# Nanobody design against an N-acetyltransferase domain-containing protein

Target, an N-acetyltransferase domain-containing protein from Mycobacteriales: MITILDGTDFRHRDFRELLRLAGDFDDDALDRVIATELPGMSVLGHRTDGTLTGAAAFEPDSGSLEYIAVASAAQGRGTGTALVRAVREQLPGRDVSARTDDDAVDFYRRLGFTVTAAPEDPRWPGRRRYHCVLPGTARL

Starting nanobody, numbered sequentially: QVQLVESGGALVQPGGSLRLSCAASGFTGDIYQARWYRQAPGKEREWVAGMWYRGGTTSYEDSVKGRFTISRDDARNTVYLQMNSLKPEDTAVYYCNVFVNGVYWGQGTQVTVSS

All structures and binding changes here are computer predictions, not laboratory measurements.

## Arg35 and the binding loops

Step 1. What do the nanobody mutations R35V, G55Y and F99Y do together?

Result: They are predicted to weaken binding greatly. Originally, Arg35 in CDR1 hydrogen-bonds to the target's Met41 backbone and Ser42, and Phe99 in CDR3 rests against target Ile4, Ser42, Leu44 and Gln90. The variant has no reliable pose, and no single mutation can be blamed.

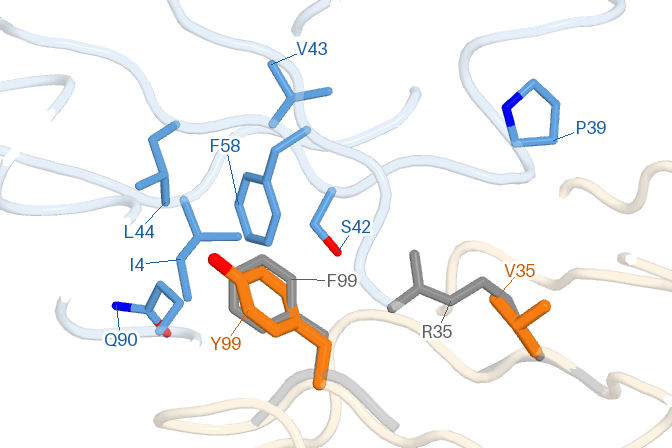
F99Y and R35V laid onto the earlier pose, with old side chains gray, new ones orange and target residues, including Ile4 and Ser42, blue. Dashes in these pictures mark polar contacts in a single prediction; a bond that most other predictions lack is treated as absent in the text.

Step 2. How do R35K, F99S and V103T fare?

Result: The variant ranks far lower and cannot be placed with confidence. Lysine keeps Arg35's charge but not its branched hydrogen-bonding tip, while serine and threonine put hydroxyls at nonpolar CDR3 positions. Any of these may matter.

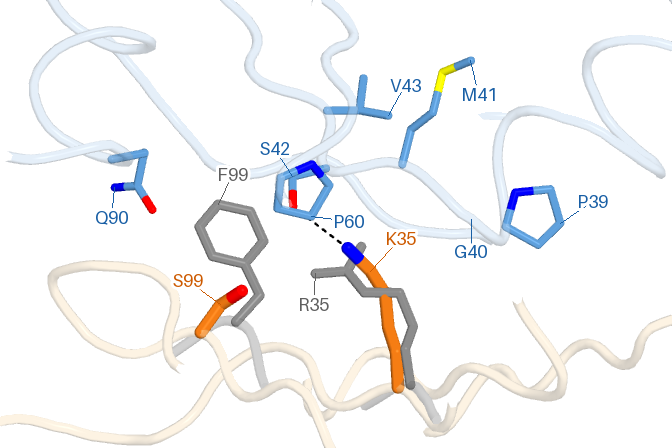
R35K and F99S near target Met41, Ser42 and Gln90.

Step 3. What about R35P, R54L and V100T?

Result: Predicted binding is severely impaired, and the pose is uncertain. Proline cannot supply Arg35's hydrogen bonds, nor leucine the salt bridges from Arg54 in CDR2 to target Asp6 and Asp9.

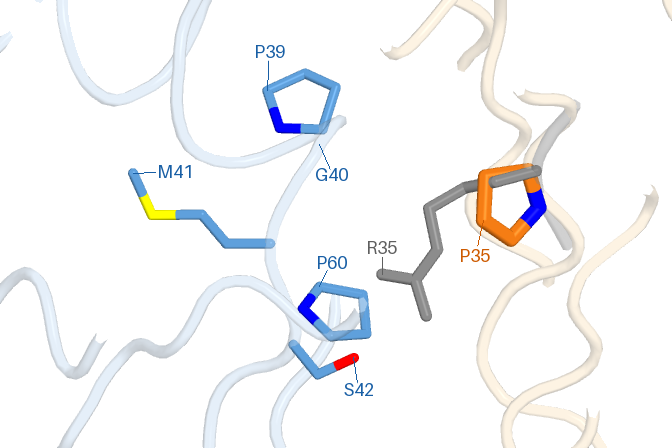
R35P laid onto the earlier pose, near target Met41 and Ser42.

## The CDR2 surface

Step 4. What does W52Y do alone?

Result: It ranks lower, with no dependable pose. Trp52 lies against target Asp6 and Phe10, a patch that tyrosine's smaller ring may cover less well.

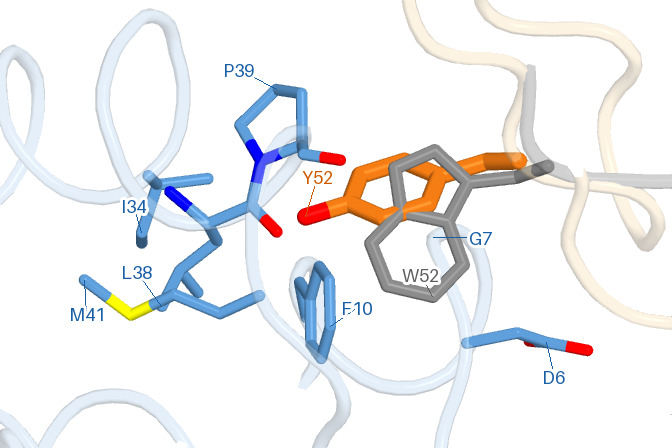
W52Y laid onto the earlier pose, near target Asp6 and Phe10.

Step 5. How do G55K, T57A and S59R compare?

Result: They are predicted to impair binding heavily, leaving the pose unresolved. Gly55 and Thr57 graze target Thr8 and Arg11, respectively, while Ser59 sits against target Pro39. Two long, positive side chains might crowd this surface. The starting sequence remains the working design.

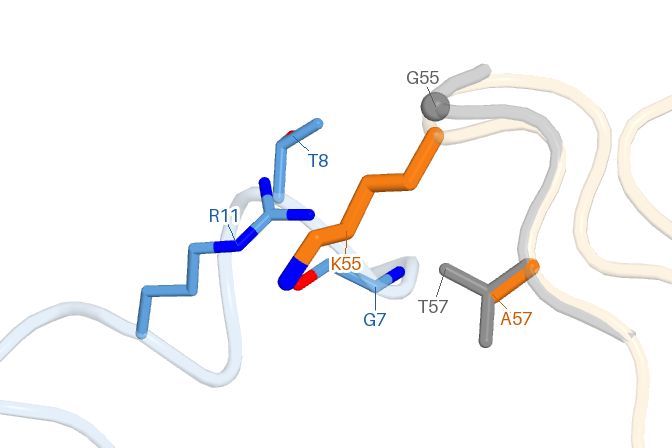
G55K and T57A laid onto the earlier pose, near target Thr8 and Arg11.

## CDR3 and CDR1

Step 6. What follows from G102L in CDR3?

Result: It is predicted to strengthen binding greatly and becomes the working design. Glycine only brushes target Gln90, and leucine only brushes Glu89 and Gln90, so direct contact explains little. Elsewhere, the Val103 backbone gains a hydrogen bond to target Gln90, Trp52 reaches target Leu38, and Trp105 reaches target Pro60. Replacing a flexible glycine may steady the loop. The gain comes despite Gln33 losing its bond to target Ser42, and Arg54 its bonds to target Thr8 and Asp9.

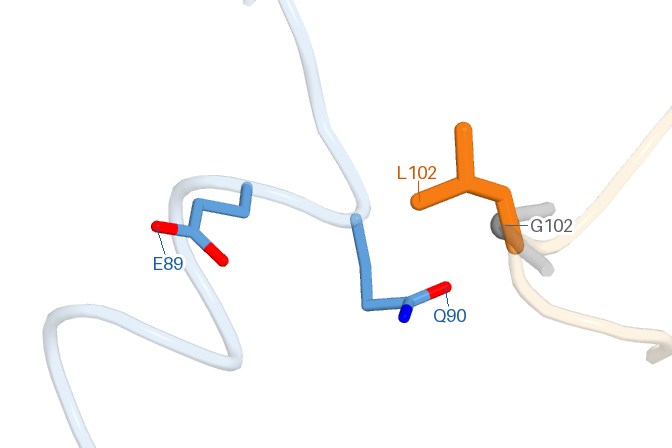
G102L beside target Glu89 and Gln90.

Step 7. With Leu102 in place, what does F99W do?

Result: The variant ranks lower. Tryptophan keeps phenylalanine's contacts with target Ile4, Ser42 and Leu44, adds Val43 and hydrogen-bonds to Gln90. However, the Val103 backbone loses its own bond to that glutamine, perhaps because the larger ring shifts the loop.

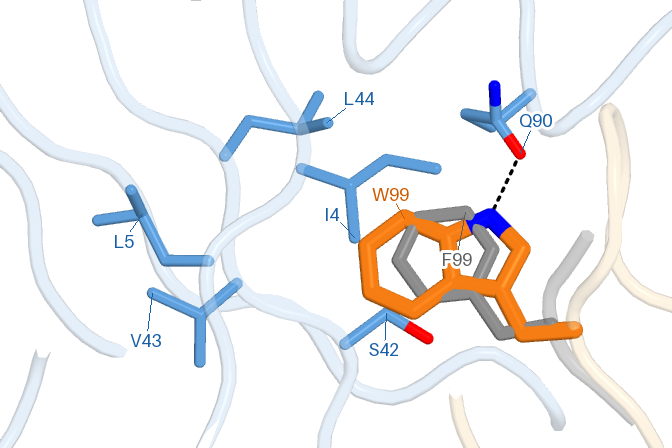
F99W among target Ile4, Ser42, Leu44 and Gln90.

Step 8. And R35T?

Result: Binding is predicted to weaken sharply, and no trustworthy pose emerges. Arg35 lies against target Gly40 and hydrogen-bonds to the Met41 backbone and Ser42. Threonine is probably too short to substitute.

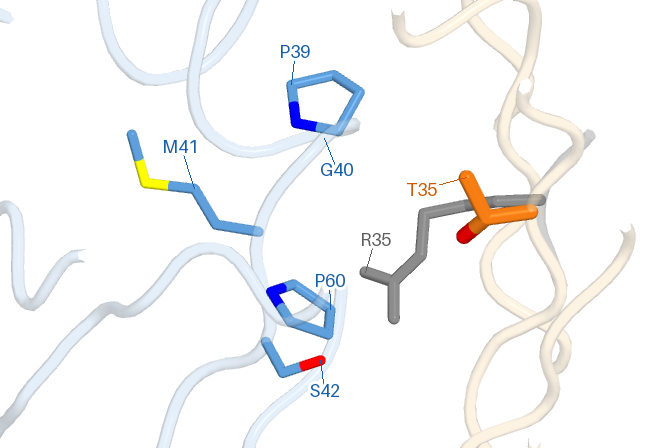
R35T near target Gly40, Met41 and Ser42.

Step 9. How do Q33E, F99Q and L102N fare?

Result: Together they rank far lower, without a settled pose. Gln33 in CDR1 hydrogen-bonds to the backbone of target Pro39 and Met41, and glutamate lacks its donor group. Leu102 and the Phe99 ring also go, so the cause is unclear.

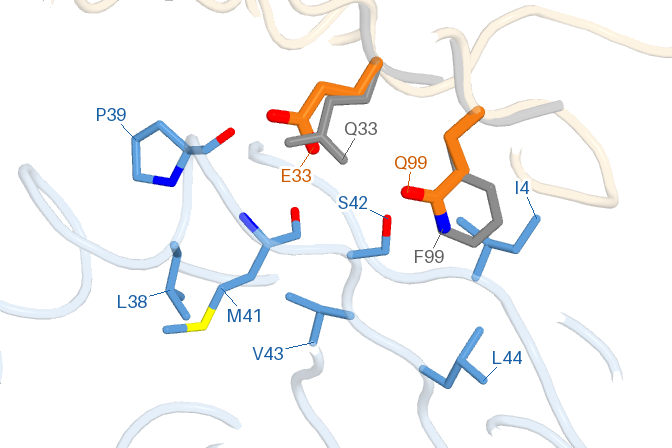
F99Q and Q33E laid onto the earlier pose, near target Ile4, Pro39 and Met41.

Step 10. What about F99Q, V100I and N101D?

Result: This set is predicted to improve binding greatly and becomes the working design. Gln99 still touches target Ile4, gives up Leu44, and forms hydrogen bonds with Ser42 and Gln90 where phenylalanine only packed. An amide plausibly suits these polar partners. Ile100 skims target Ile4 as valine did, Asp101 keeps asparagine's backbone bond to target Gln90, and Trp105 loses contact with target Pro60. No mutation earns sole credit, and F99Q has now appeared in both a lower-ranking and a higher-ranking set.

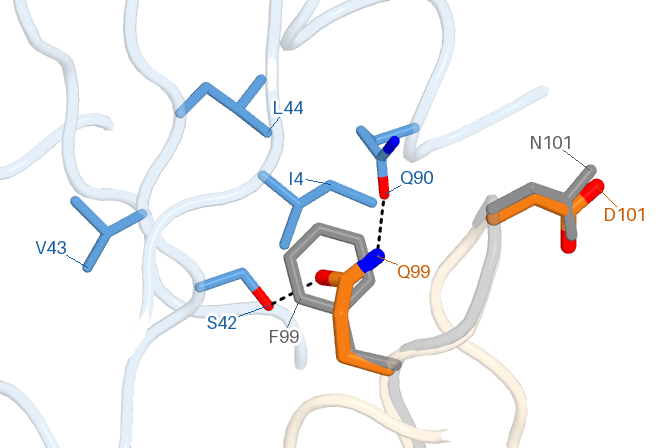
F99Q and N101D near target Ile4, Ser42 and Gln90.

Step 11. What happens with Y32G, N97S and I100H?

Result: The ranking falls steeply, and the pose is unreliable. Glycine removes the CDR1 ring that covers target Ile4. The other two positions make only glancing contacts, but their share of the loss is unknown.

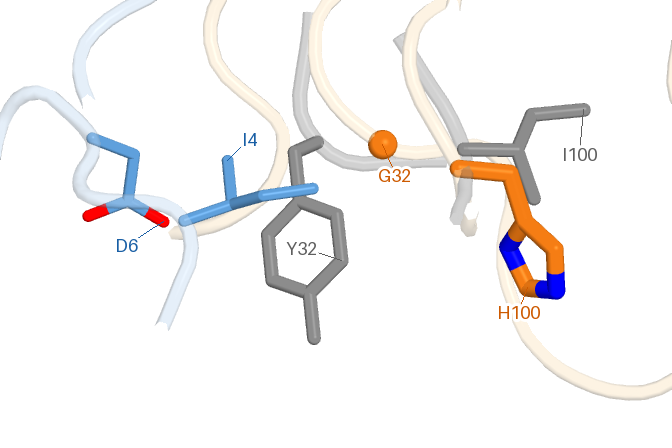
Y32G and I100H near target Ile4 and Asp6.

Step 12. What does Q33V do alone?

Result: It is predicted to weaken binding greatly. Glutamine's hydrogen bonds to the backbone of target Pro39 and Met41 disappear, and valine makes no consistent contact. The position seems to need both reach and polarity.

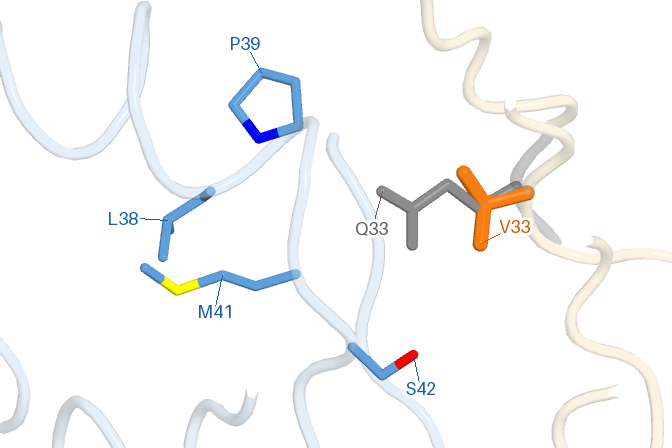
Q33V near target Pro39 and Met41.

## Position 55 in CDR2

Step 13. How does G55F compare?

Result: It ranks far lower. Glycine lightly touches target Gly7 and Thr8, whereas phenylalanine presses against Thr8 and Arg11. The added contact does not explain the drop, though the loop may need glycine's backbone freedom.

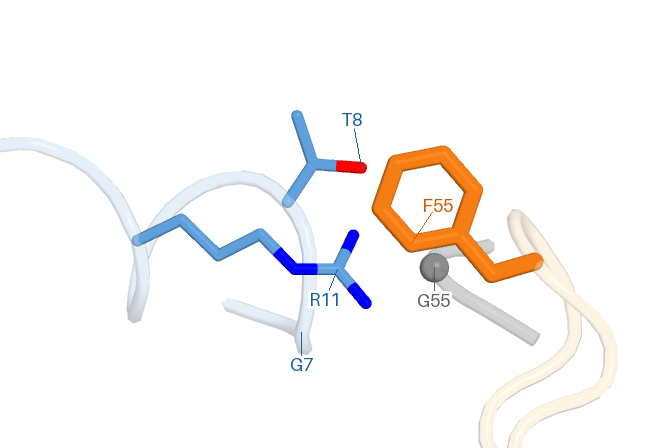
G55F beside target Gly7, Thr8 and Arg11.

Step 14. And G55R?

Result: Predicted binding is again greatly impaired. Arginine meets target Thr8 and Arg11, bringing two positive charges together. Binder Arg54 gains contact with target Thr8, while Arg35 loses target Gly40. Repulsion may contribute, but neutral phenylalanine also ranks far lower, suggesting that bulk or the loss of glycine is the shared problem.

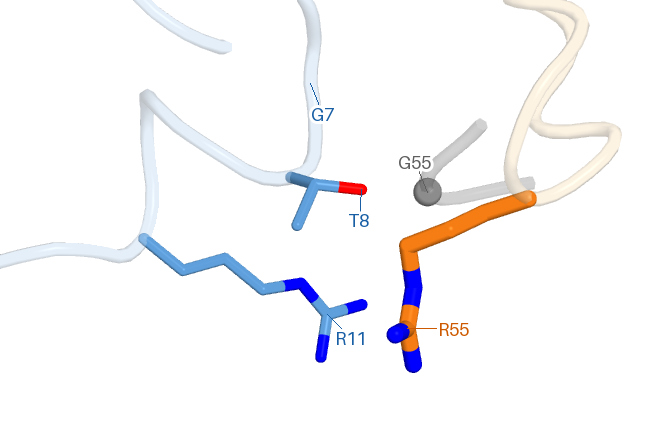
G55R beside target Gly7, Thr8 and Arg11.

## The CDR1 and CDR3 contacts

Step 15. What is the effect of Y32D?

Result: The variant ranks much lower. Aspartate still touches target Ile4, but a small charged group is probably a poor partner for that nonpolar side chain. Arg35 loses contact with target Gly40, and Arg54's restored bonds to target Thr8 and Asp9 do not compensate.

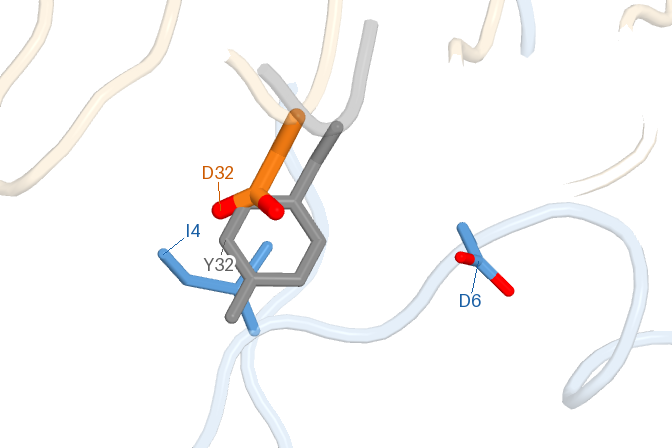
Y32D near target Ile4 and Asp6.

Step 16. How does R35S fare?

Result: It is predicted to impair binding severely. Serine just grazes target Pro39, losing arginine's contacts with Gly40, Met41 and Ser42. Trp47 gains a bond to the target's Pro39 backbone, and Arg54 regains target Thr8 and Asp9, yet these apparently cannot replace arginine's long, polar reach.

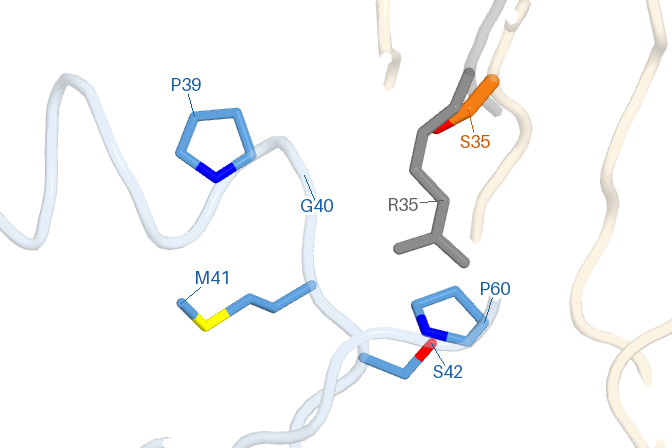
R35S near target Pro39, Met41 and Ser42.

Step 17. What does V103Y do?

Result: It ranks far lower and yields no convincing pose. Val103 nestles against target Phe58 and Pro60 while its backbone bonds to Gln90. Tyrosine may be too large for this arrangement.

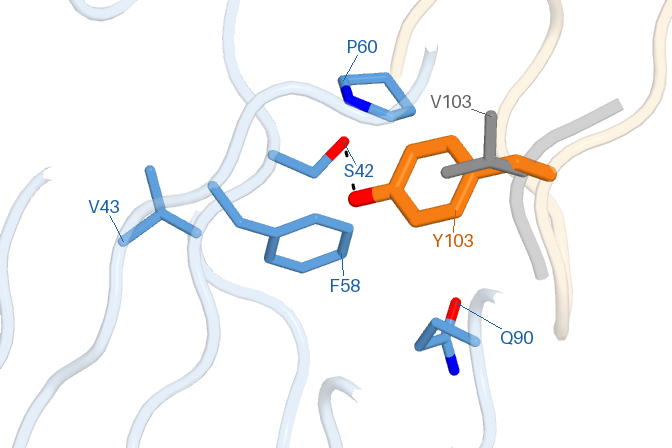
V103Y near target Phe58, Pro60 and Gln90.

## The whole interface

The best design comes from step 10 and carries F99Q, V100I, N101D and G102L. It ranks far higher than the start, with a confidently predicted interface.

Final nanobody: QVQLVESGGALVQPGGSLRLSCAASGFTGDIYQARWYRQAPGKEREWVAGMWYRGGTTSYEDSVKGRFTISRDDARNTVYLQMNSLKPEDTAVYYCNVQIDLVYWGQGTQVTVSS

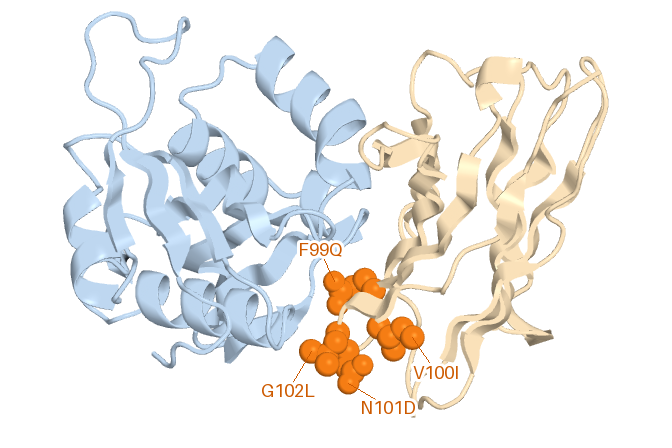
The final complex, with the target pale blue, the nanobody pale orange and the mutated side chains as orange spheres.

## What this target wants

The predictions favor long, polar side chains facing the target's Pro39 to Ser42 stretch, supplied by binder Gln33 and Arg35. They also favor large aromatics: Tyr32 against target Ile4, and Trp52 against target Asp6, Phe10, Leu38 and Pro39.

In CDR3, the favored arrangement has Leu102 against target Gln90, compact Val103 against Phe58 and Pro60, and backbone hydrogen bonds from positions 101 and 103 to Gln90. Gln99 links target Ser42 and Gln90, though its benefit is seen only together with Ile100 and Asp101.

The final model also has salt bridges from binder Arg54 to target Asp6 and from Arg45 to target Asp61, with Trp47 covering target Pro39 and Gly40. None of these residues is tested alone.

The predictions argue against short side chains at binder positions 33 and 35, aspartate at 32, tyrosine at 52 or 103, tryptophan at 99, and bulky replacements for Gly55.